The target is the Activator of Hsp90 ATPase homologue 1/2-like C-terminal domain-containing protein from Agreia.

Target sequence: MVFDANAAPMRPRRAVESQLLVPFPASVVWPCLVDPVLLDGWLGHVLTDGRVGGRFAIVWPLGEPHEADWFGTIDESEPLRRLSIDFDPYVRLSFDLAPGLASDPRSCTVTVVHDASLAASEARAVAAFWAERLDDLSELLRGRPVDWNHTTKH

Starting minibinder sequence: MSEAERRRREYLRIMGPFVSLVPKPEEMTEEEKRELDAIFRELGLDVTAEEFARMSFEERLRLLLQ

Structure prediction before any mutation:
Amino acid sequence: MVFDANAAPMRPRRAVESQLLVPFPASVVWPCLVDPVLLDGWLGHVLTDGRVGGRFAIVWPLGEPHEADWFGTIDESEPLRRLSIDFDPYVRLSFDLAPGLASDPRSCTVTVVHDASLAASEARAVAAFWAERLDDLSELLRGRPVDWNHTTKH
Amino acid sequence: MSEAERRRREYLRIMGPFVSLVPKPEEMTEEEKRELDAIFRELGLDVTAEEFARMSFEERLRLLLQ
Repeated sequence: MVFDANAAPMRPRRAVESQLLVPFPASVVWPCLVDPVLLDGWLGHVLTDGRVGGRFAIVWPLGEPHEADWFGTIDESEPLRRLSIDFDPYVRLSFDLAPGLASDPRSCTVTVVHDASLAASEARAVAAFWAERLDDLSELLRGRPVDWNHTTKH
Repeated sequence: MSEAERRRREYLRIMGPFVSLVPKPEEMTEEEKRELDAIFRELGLDVTAEEFARMSFEERLRLLLQ
């Protein structure tokens, strides 16, 4: 059997899922998904109003020119529960907020699903990317309580 | 703009920040190396997966944006 080193890699449709449990309720986490000031702290420079049919444009901090920017349309926005963005034809991105630990009613589970046609190595990189982004989100939540928790200062 | 340039720009729109997250050379399987080599060839880049993995983030981005 002859291996064709020039063959294009297989890119089946994959739904790459990443999760993070945080000791903050959905009411604190949700602004981090829809407020450009907070999004800038963990995801990138985002232009959005958080509304269905509105834009969700991500300007990645990759320098100039901005050819790697993502331009999406929000197709679901249920406050405190779910945000879904269509970056047609490349990526569908969704965030879901659910209760965290039953023992901690102030906890929340954040789930990111990155749905795209990806080779295996690309899916591994996507999973690693979102794990890092969610870690930064966790750090943002601990470090900037005033912006996402108007009643608590640390 | 060449076809390779167009493919690289599309790749950055899909994978952009992910280019910094390729496995370290010592952590790559042979299958991962072959797959990444093929991806870079599609992009018109004369670089192996191991060479790319040794580059800094800025070097990788400059390569993809050329």

All structures and binding effects described here are predicted by computation, and none has been measured.

## Mutant 1: position 21

The starting design is the first template, meaning the best design so far, on which each mutant is built and against which it is judged. The change p.Leu21Tyr replaces a leucine in binder helix 1 that rests on target Ala128 and Phe129. It is predicted to weaken binding greatly. No reliable bound arrangement emerges, but tyrosine's hydroxyl may be hard to accommodate against these nonpolar residues.

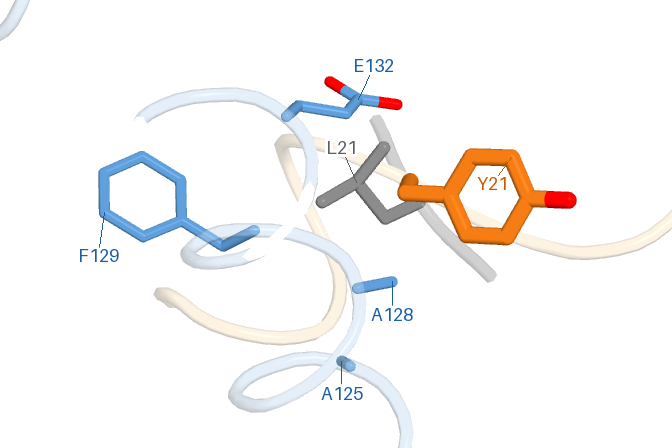
The p.Leu21Tyr mutant is laid onto the template's pose, with the old side chain gray, the new one orange, and target Ala125, Ala128, Phe129 and Glu132 blue. These views use one predicted model apiece and draw its polar contacts as dashes; the discussion ignores those that don't recur across predictions.

## Mutant 2: positions 15, 21 and 65

In p.Met15Gln + p.Leu21Ala + p.Leu65Phe, Leu21 changes along with helix 1 Met15, which touches target Glu122, and helix 4 Leu65, which touches target Pro65. The mutant underperforms in silico. Its contacts are uncertain. Losing hydrophobic surface at positions 15 and 21 is a plausible cost, though no single change can be blamed.

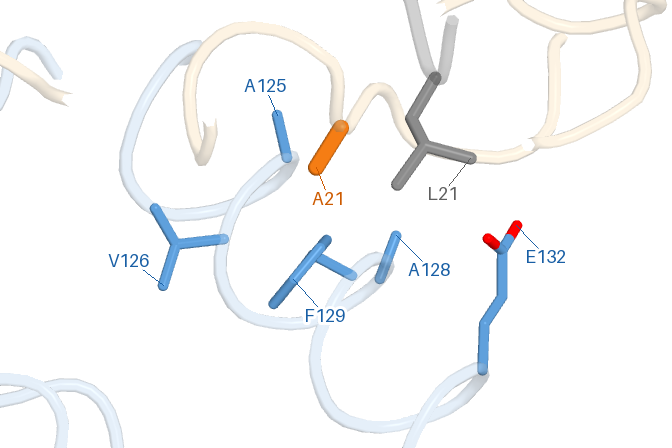
The p.Leu21Ala change appears beside target Ala125, Ala128, Phe129 and Glu132.

## Mutant 3: position 17

The change p.Pro17Trp replaces a helix 1 proline lying against target Trp60 and Phe129. The modelled interface deteriorates severely, and the binder cannot be placed with confidence. Proline's compact ring often fits well against aromatic faces, and a bulky indole probably cannot use the same space.

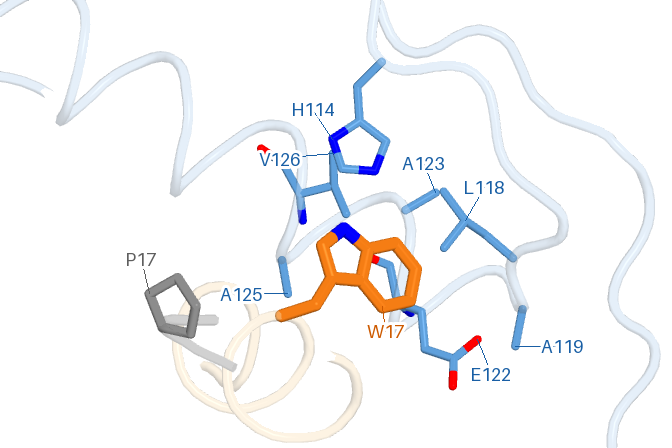
The p.Pro17Trp mutant is overlaid on the template's pose, with target His114, Leu118, Glu122 and Val126.

## Mutant 4: positions 18, 21 and 39

In p.Phe18Tyr + p.Leu21Tyr + p.Ile39Glu, two changes join the tyrosine at 21. Phe18, in helix 1, sits among target Trp70, His114, Val126 and Phe129, while Ile39, in helix 2, meets target Pro9 and Glu122. The modelled interaction gets much weaker, leaving no dependable structure. Tyr21 alone could account for this, although burying another hydroxyl and bringing a negative charge near target Glu122 may also hurt.

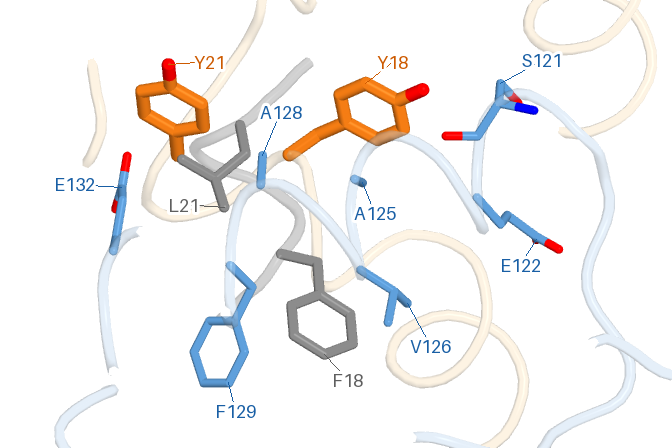
The p.Phe18Tyr and p.Leu21Tyr changes are superimposed on the template's pose, with target Ala125, Val126, Ala128 and Phe129.

## Mutant 5: position 22

The change p.Val22Ile adds one carbon to a residue in the loop after helix 1 that has no consistent target contact. It is predicted to boost binding greatly. Ile22 only grazes target Ala125, but binder Tyr11, Pro23 and Glu32 now meet target Glu122, Ser121 and Ala120, respectively. Binder Glu35 loses its hydrogen bonds to target Ser121, and binder Ile39 leaves target Glu122. The larger side chain may fill a gap and reseat the binder along the target helix. This mutant becomes the template.

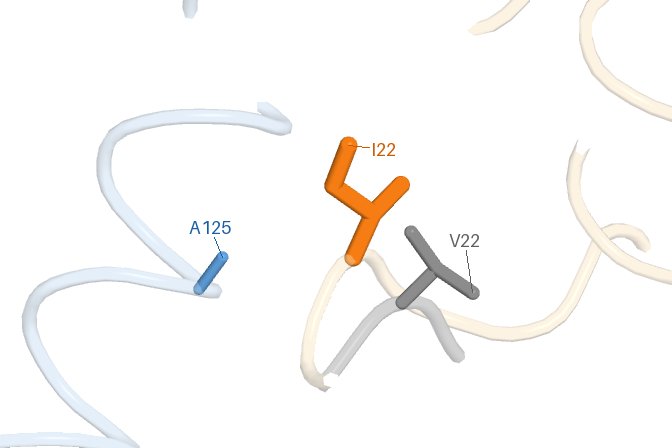
The p.Val22Ile change is shown with target Ala125.

## Mutant 6: position 21

On the new template, p.Leu21Tyr replaces a leucine that now contacts target Ala125, Ala128, Phe129 and Glu132. The mutant underperforms in silico by a wide margin. Its placement is again unresolved, and Ile22 apparently does not make the site more hospitable to a phenol.

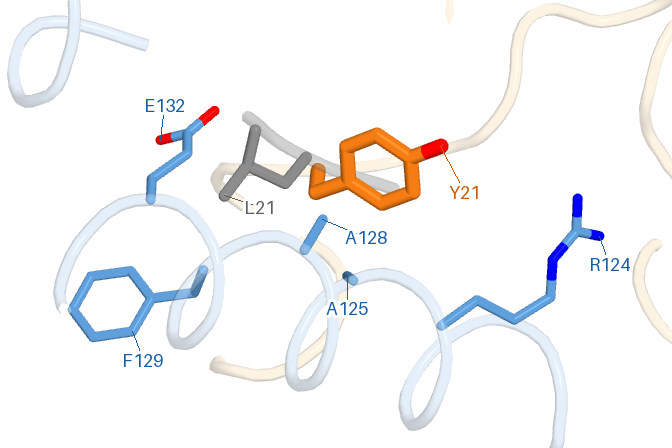
The p.Leu21Tyr mutant is laid onto the template's pose beside target Ala125, Ala128, Phe129 and Glu132.

## Mutant 7: position 18

The change p.Phe18Val removes the ring lodged among target Trp70, His114, Val126 and Phe129. It is predicted to diminish binding sharply. Valine touches target Ala125, Val126 and Phe129 but no longer reaches Trp70 or His114. Binder Pro23 and Glu32 also lose their recently gained contacts, while binder Glu35 picks up target Ala119. A short, branched side chain probably leaves the pocket underfilled.

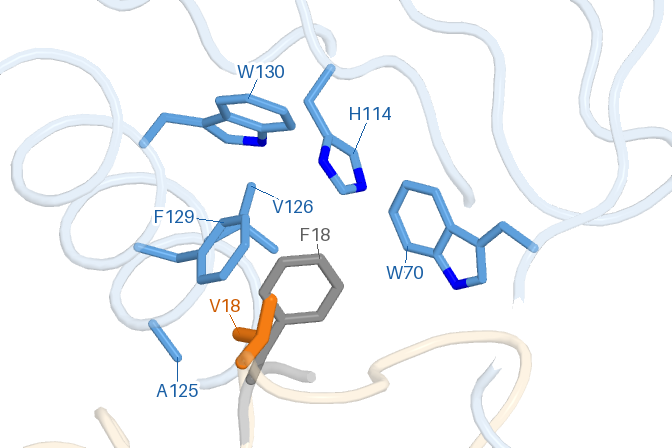
The p.Phe18Val change is drawn with target Trp70, His114, Val126 and Phe129.

## Mutant 8: position 15

With p.Met15Leu, the methionine lying against target Glu122 gives way to a hydrophobic residue of similar size. The modelled interaction becomes far weaker, and the new contacts cannot be assigned. Hydrophobicity alone seems insufficient here, perhaps because the site needs methionine's long, flexible, unbranched shape.

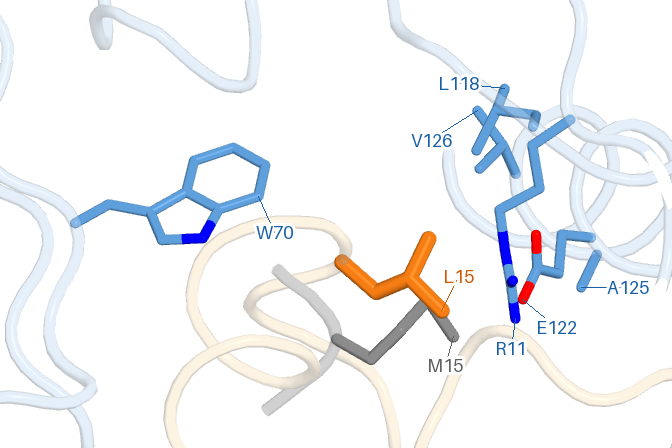
The p.Met15Leu change appears with target Arg11, Trp70, Leu118 and Glu122.

## Mutant 9: positions 18, 23 and 27

The combination p.Phe18Ile + p.Pro23Tyr + p.Glu27Ala alters the pocket-filling phenylalanine and two loop residues. Pro23 rests on target Ser121 and Arg124, and Glu27 shares a backbone hydrogen bond with that arginine. The modelled interface deteriorates greatly, with no trustworthy pose. Removing the ring at 18 is a likely cause, given the valine result, but the loop changes may contribute.

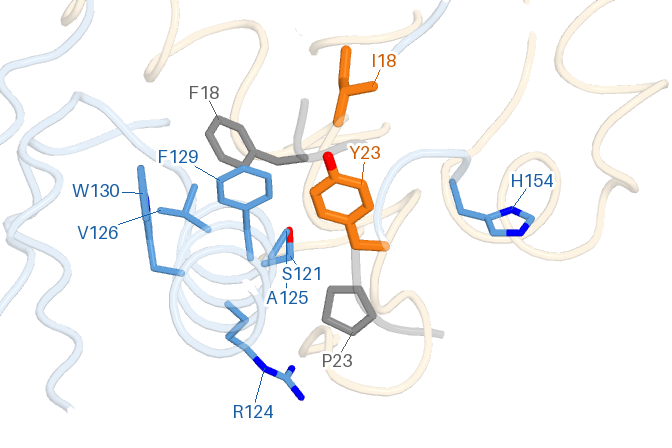
The p.Phe18Ile and p.Pro23Tyr changes are overlaid on the template's pose, with target Ser121, Arg124, Val126 and Phe129.

## Mutant 10: positions 10, 15 and 17

In p.Glu10Arg + p.Met15Leu + p.Pro17Arg, all changes fall in helix 1. Glu10 touches target Tyr90, Met15 target Glu122, and Pro17 target Trp60 and Phe129. The set is predicted to weaken binding severely, and its geometry is uncertain. Leu15 is already costly alone, and a long, charged arginine may fit poorly in proline's aromatic niche.

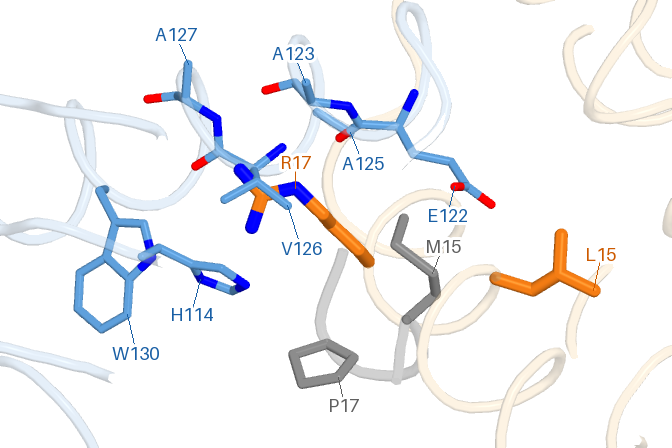
The p.Met15Leu and p.Pro17Arg changes are laid onto the template's pose, with target His114, Glu122, Val126 and Trp130.

## Mutant 11: position 12

The change p.Leu12Ser shortens a helix 1 residue that leans on target Glu67. Predicted binding is essentially unchanged. Serine only brushes target Ala68, suggesting that leucine's contact with an acidic neighbour contributes little. The template keeps Leu12.

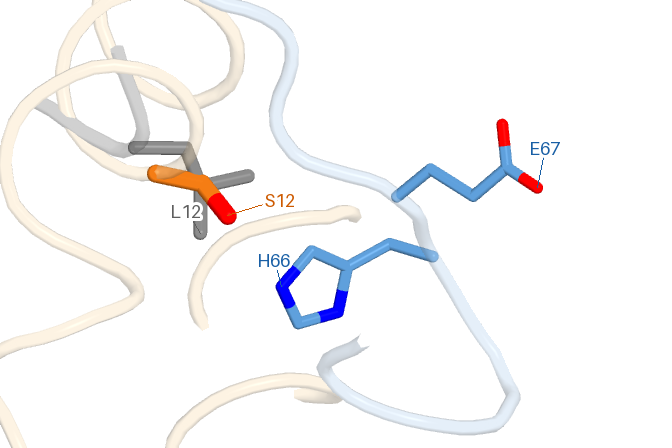
The p.Leu12Ser change is shown near target His66 and Glu67.

## Mutant 12: position 19

The change p.Val19Leu affects a helix 1 residue with no persistent target contact. The modelled interface improves. Leucine also lacks such a contact, but neighbouring Phe18 gains one with target Ala125. Leucine suits helices better than valine does, so it may act indirectly, steadying the helix or adjusting the binder's internal packing. Leu19 joins Ile22 in the template.

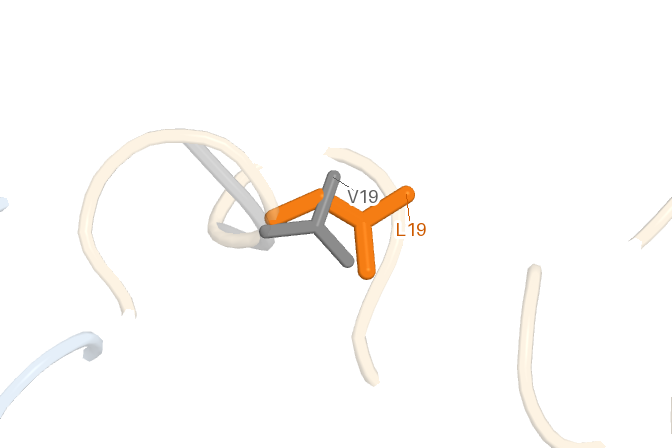
The p.Val19Leu change is shown with no target residue close enough to draw.

## Mutant 13: position 17

Here p.Pro17Trp is applied to the updated template, whose proline touches target Trp70 as well as Trp60 and Phe129. The change is predicted to diminish binding drastically. No convincing complex results, consistent with too little room for an indole among three aromatic side chains.

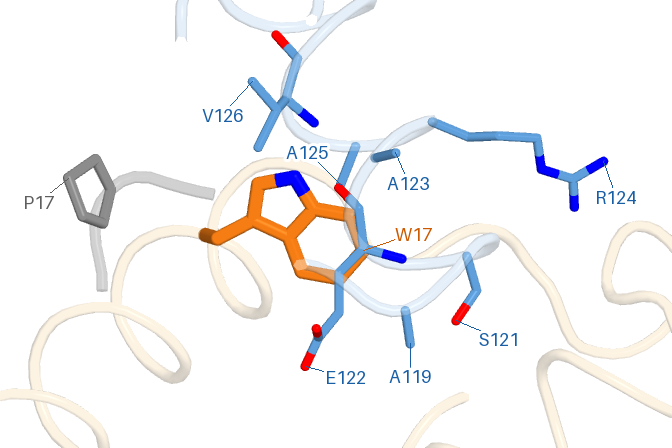
The p.Pro17Trp mutant is superimposed on the template's pose, with target Ser121, Glu122, Ala125 and Val126.

## Mutant 14: position 17

The change p.Pro17Phe offers those same three target residues a smaller aromatic partner than tryptophan. The modelled interaction is much weaker than the template's, and the contacts remain unresolved. The site probably depends on proline's compactness, on the backbone shape it imposes, or on both.

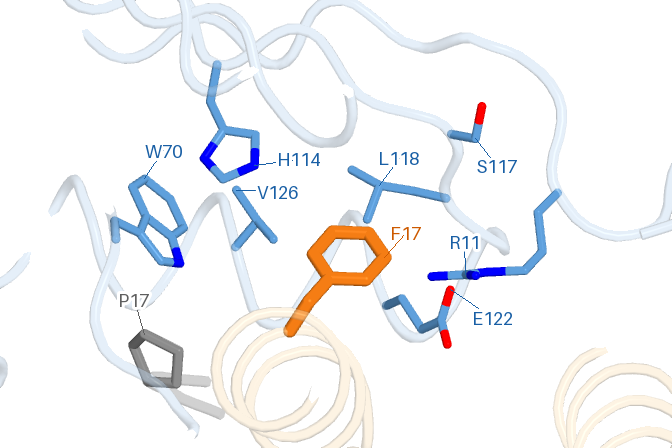
The p.Pro17Phe mutant is overlaid on the template's pose, with target Trp70, His114, Leu118 and Val126.

## Mutant 15: position 35

The change p.Glu35Ala trims a helix 2 glutamate that touches target Met10 and hydrogen-bonds to the backbone of target Ala120. The mutant performs about as well as the template in silico. Alanine scarcely reaches target Met10, while binder Leu36 gains contact with target Glu122. The hydrogen bond may be worth little in competition with water, or the new packing may offset its loss. The template stays as it is.

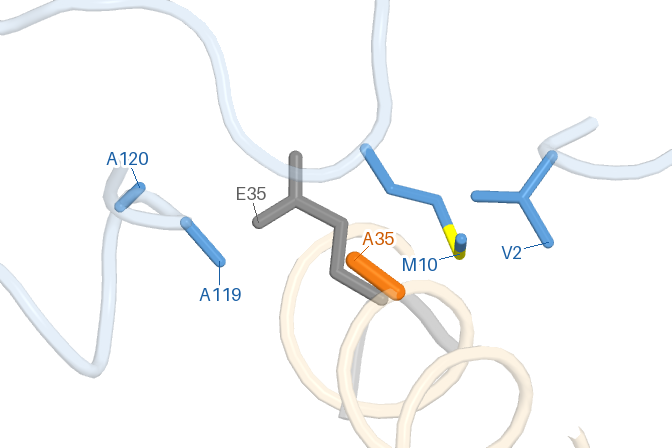
The p.Glu35Ala change appears with target Val2, Met10, Ala119 and Ala120.

## Mutant 16: positions 15, 16 and 28

In p.Met15Asn + p.Gly16Met + p.Met28Trp, the methionine against target Glu122 changes with two lightly engaged residues. Helix 1 Gly16 skims target Leu62 and Ala68, and loop Met28 skims target Ser121 and Arg124. The modelled interface deteriorates sharply. Asn15 still meets target Glu122, Met16 presses on target Leu62, Pro65 and Ala68, and Trp28 grazes target Arg124. Binder Tyr11 loses a hydrogen bond to target Glu122. Shortening residue 15 or crowding position 16 may shift the helix, but these effects cannot be separated.

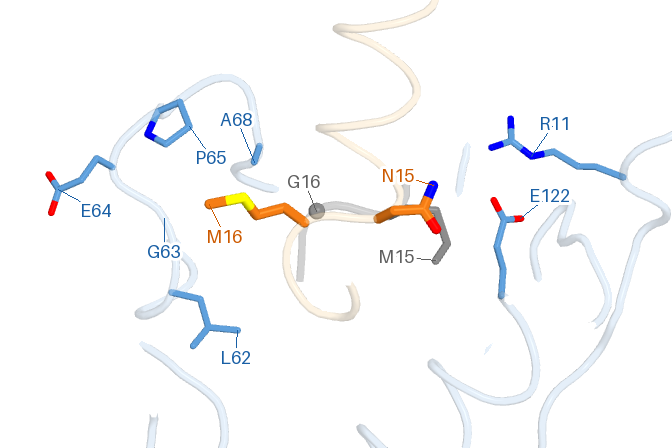
The p.Met15Asn and p.Gly16Met changes are drawn with target Leu62, Pro65, Ala68 and Glu122.

## Mutant 17: positions 13, 21 and 61

The next mutant is p.Arg13Gln + p.Leu21Val + p.Leu61Val. Helix 1 Arg13 touches target Tyr90 and has a backbone hydrogen bond with target Trp70. Leu21 covers target Ala125, Ala128, Phe129 and Glu132, and helix 4 Leu61 brushes target Pro65. Together, the changes are predicted to weaken binding. Gln13 keeps the hydrogen bond but loses target Tyr90, Val21 loses target Glu132, and Val61 still brushes target Pro65. Contacts around target Ala120 and Ser121 also rearrange. Reduced reach at 13 or 21 is a reasonable explanation.

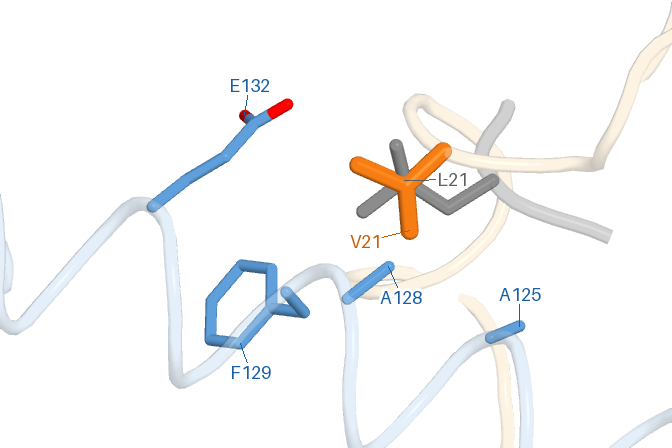
The p.Leu21Val change is shown with target Ala125, Ala128, Phe129 and Glu132.

## Mutant 18: positions 21, 35 and 61

The combination p.Leu21Phe + p.Glu35Ala + p.Leu61Val changes Leu21 on that same target patch, Glu35 beside target Met10 and Ala120, and Leu61 near target Pro65. It outperforms the template in silico. Phe21 keeps all of leucine's partners, Ala35 only grazes target Met10, and Val61 settles against target Pro65, while binder Leu36 loses target Ser121. Since Ala35 is neutral alone and Val61 also occurs in an underperforming mutant, the broad nonpolar ring of Phe21 is a plausible contributor, but no mutant isolates it. All three changes are kept.

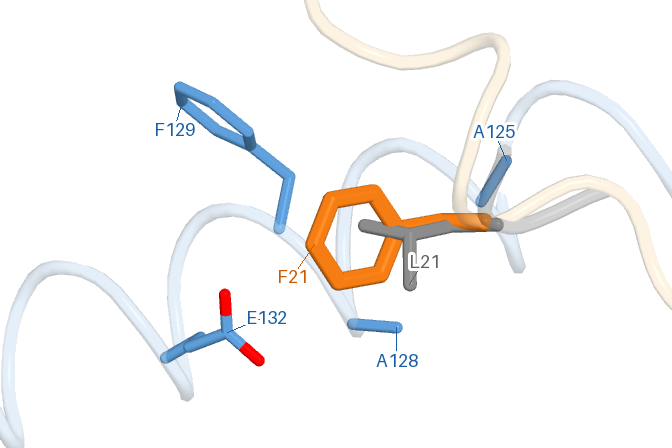
The p.Leu21Phe change appears beside target Ala125, Ala128, Phe129 and Glu132.

## What the predictions favor

The best design is mutant 18, which carries p.Val19Leu + p.Leu21Phe + p.Val22Ile + p.Glu35Ala + p.Leu61Val relative to the start. It far outperforms the starting design in silico, and its interface is modelled with confidence.

Final sequence: MSEAERRRREYLRIMGPFLSFIPKPEEMTEEEKRALDAIFRELGLDVTAEEFARMSFEERVRLLLQ

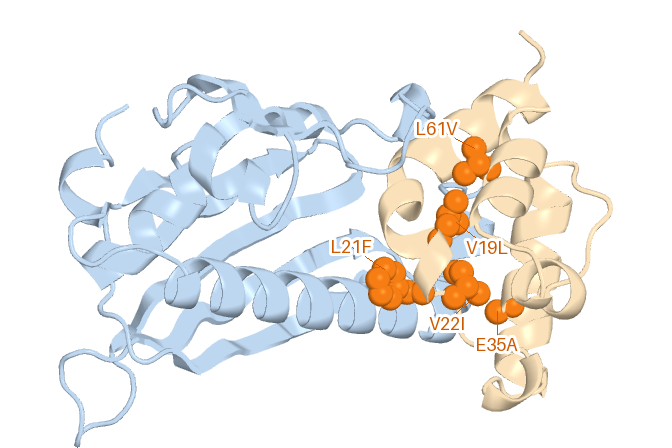
The final complex shows the target in pale blue, the binder in pale orange, and side chains that differ from the start as orange spheres.

The predictions favor a binder whose first helix presents closely fitted nonpolar side chains. Compact Pro17 sits against target Trp60, Trp70 and Phe129, Phe18 reaches the pocket lined by target Trp70, His114 and Val126, and flexible Met15 lies along target Glu122. Position 21 suits leucine or, in the best combination, phenylalanine over target Ala128 and Phe129. Leucine at 19 and isoleucine at 22 are preferred to valine despite little or no direct contact, probably because they help position their neighbours.

Around this core, the best model has salt bridges from binder Arg9 to target Glu67 and from binder Glu32 to target Arg124, though no mutant tests them. The binder's Leu12 and Glu35 side chains each appear dispensable. The predictions argue against bulky residues at 17, short branched ones at 18, leucine at 15 and tyrosine at 21, and, less directly, against shrinking residue 21.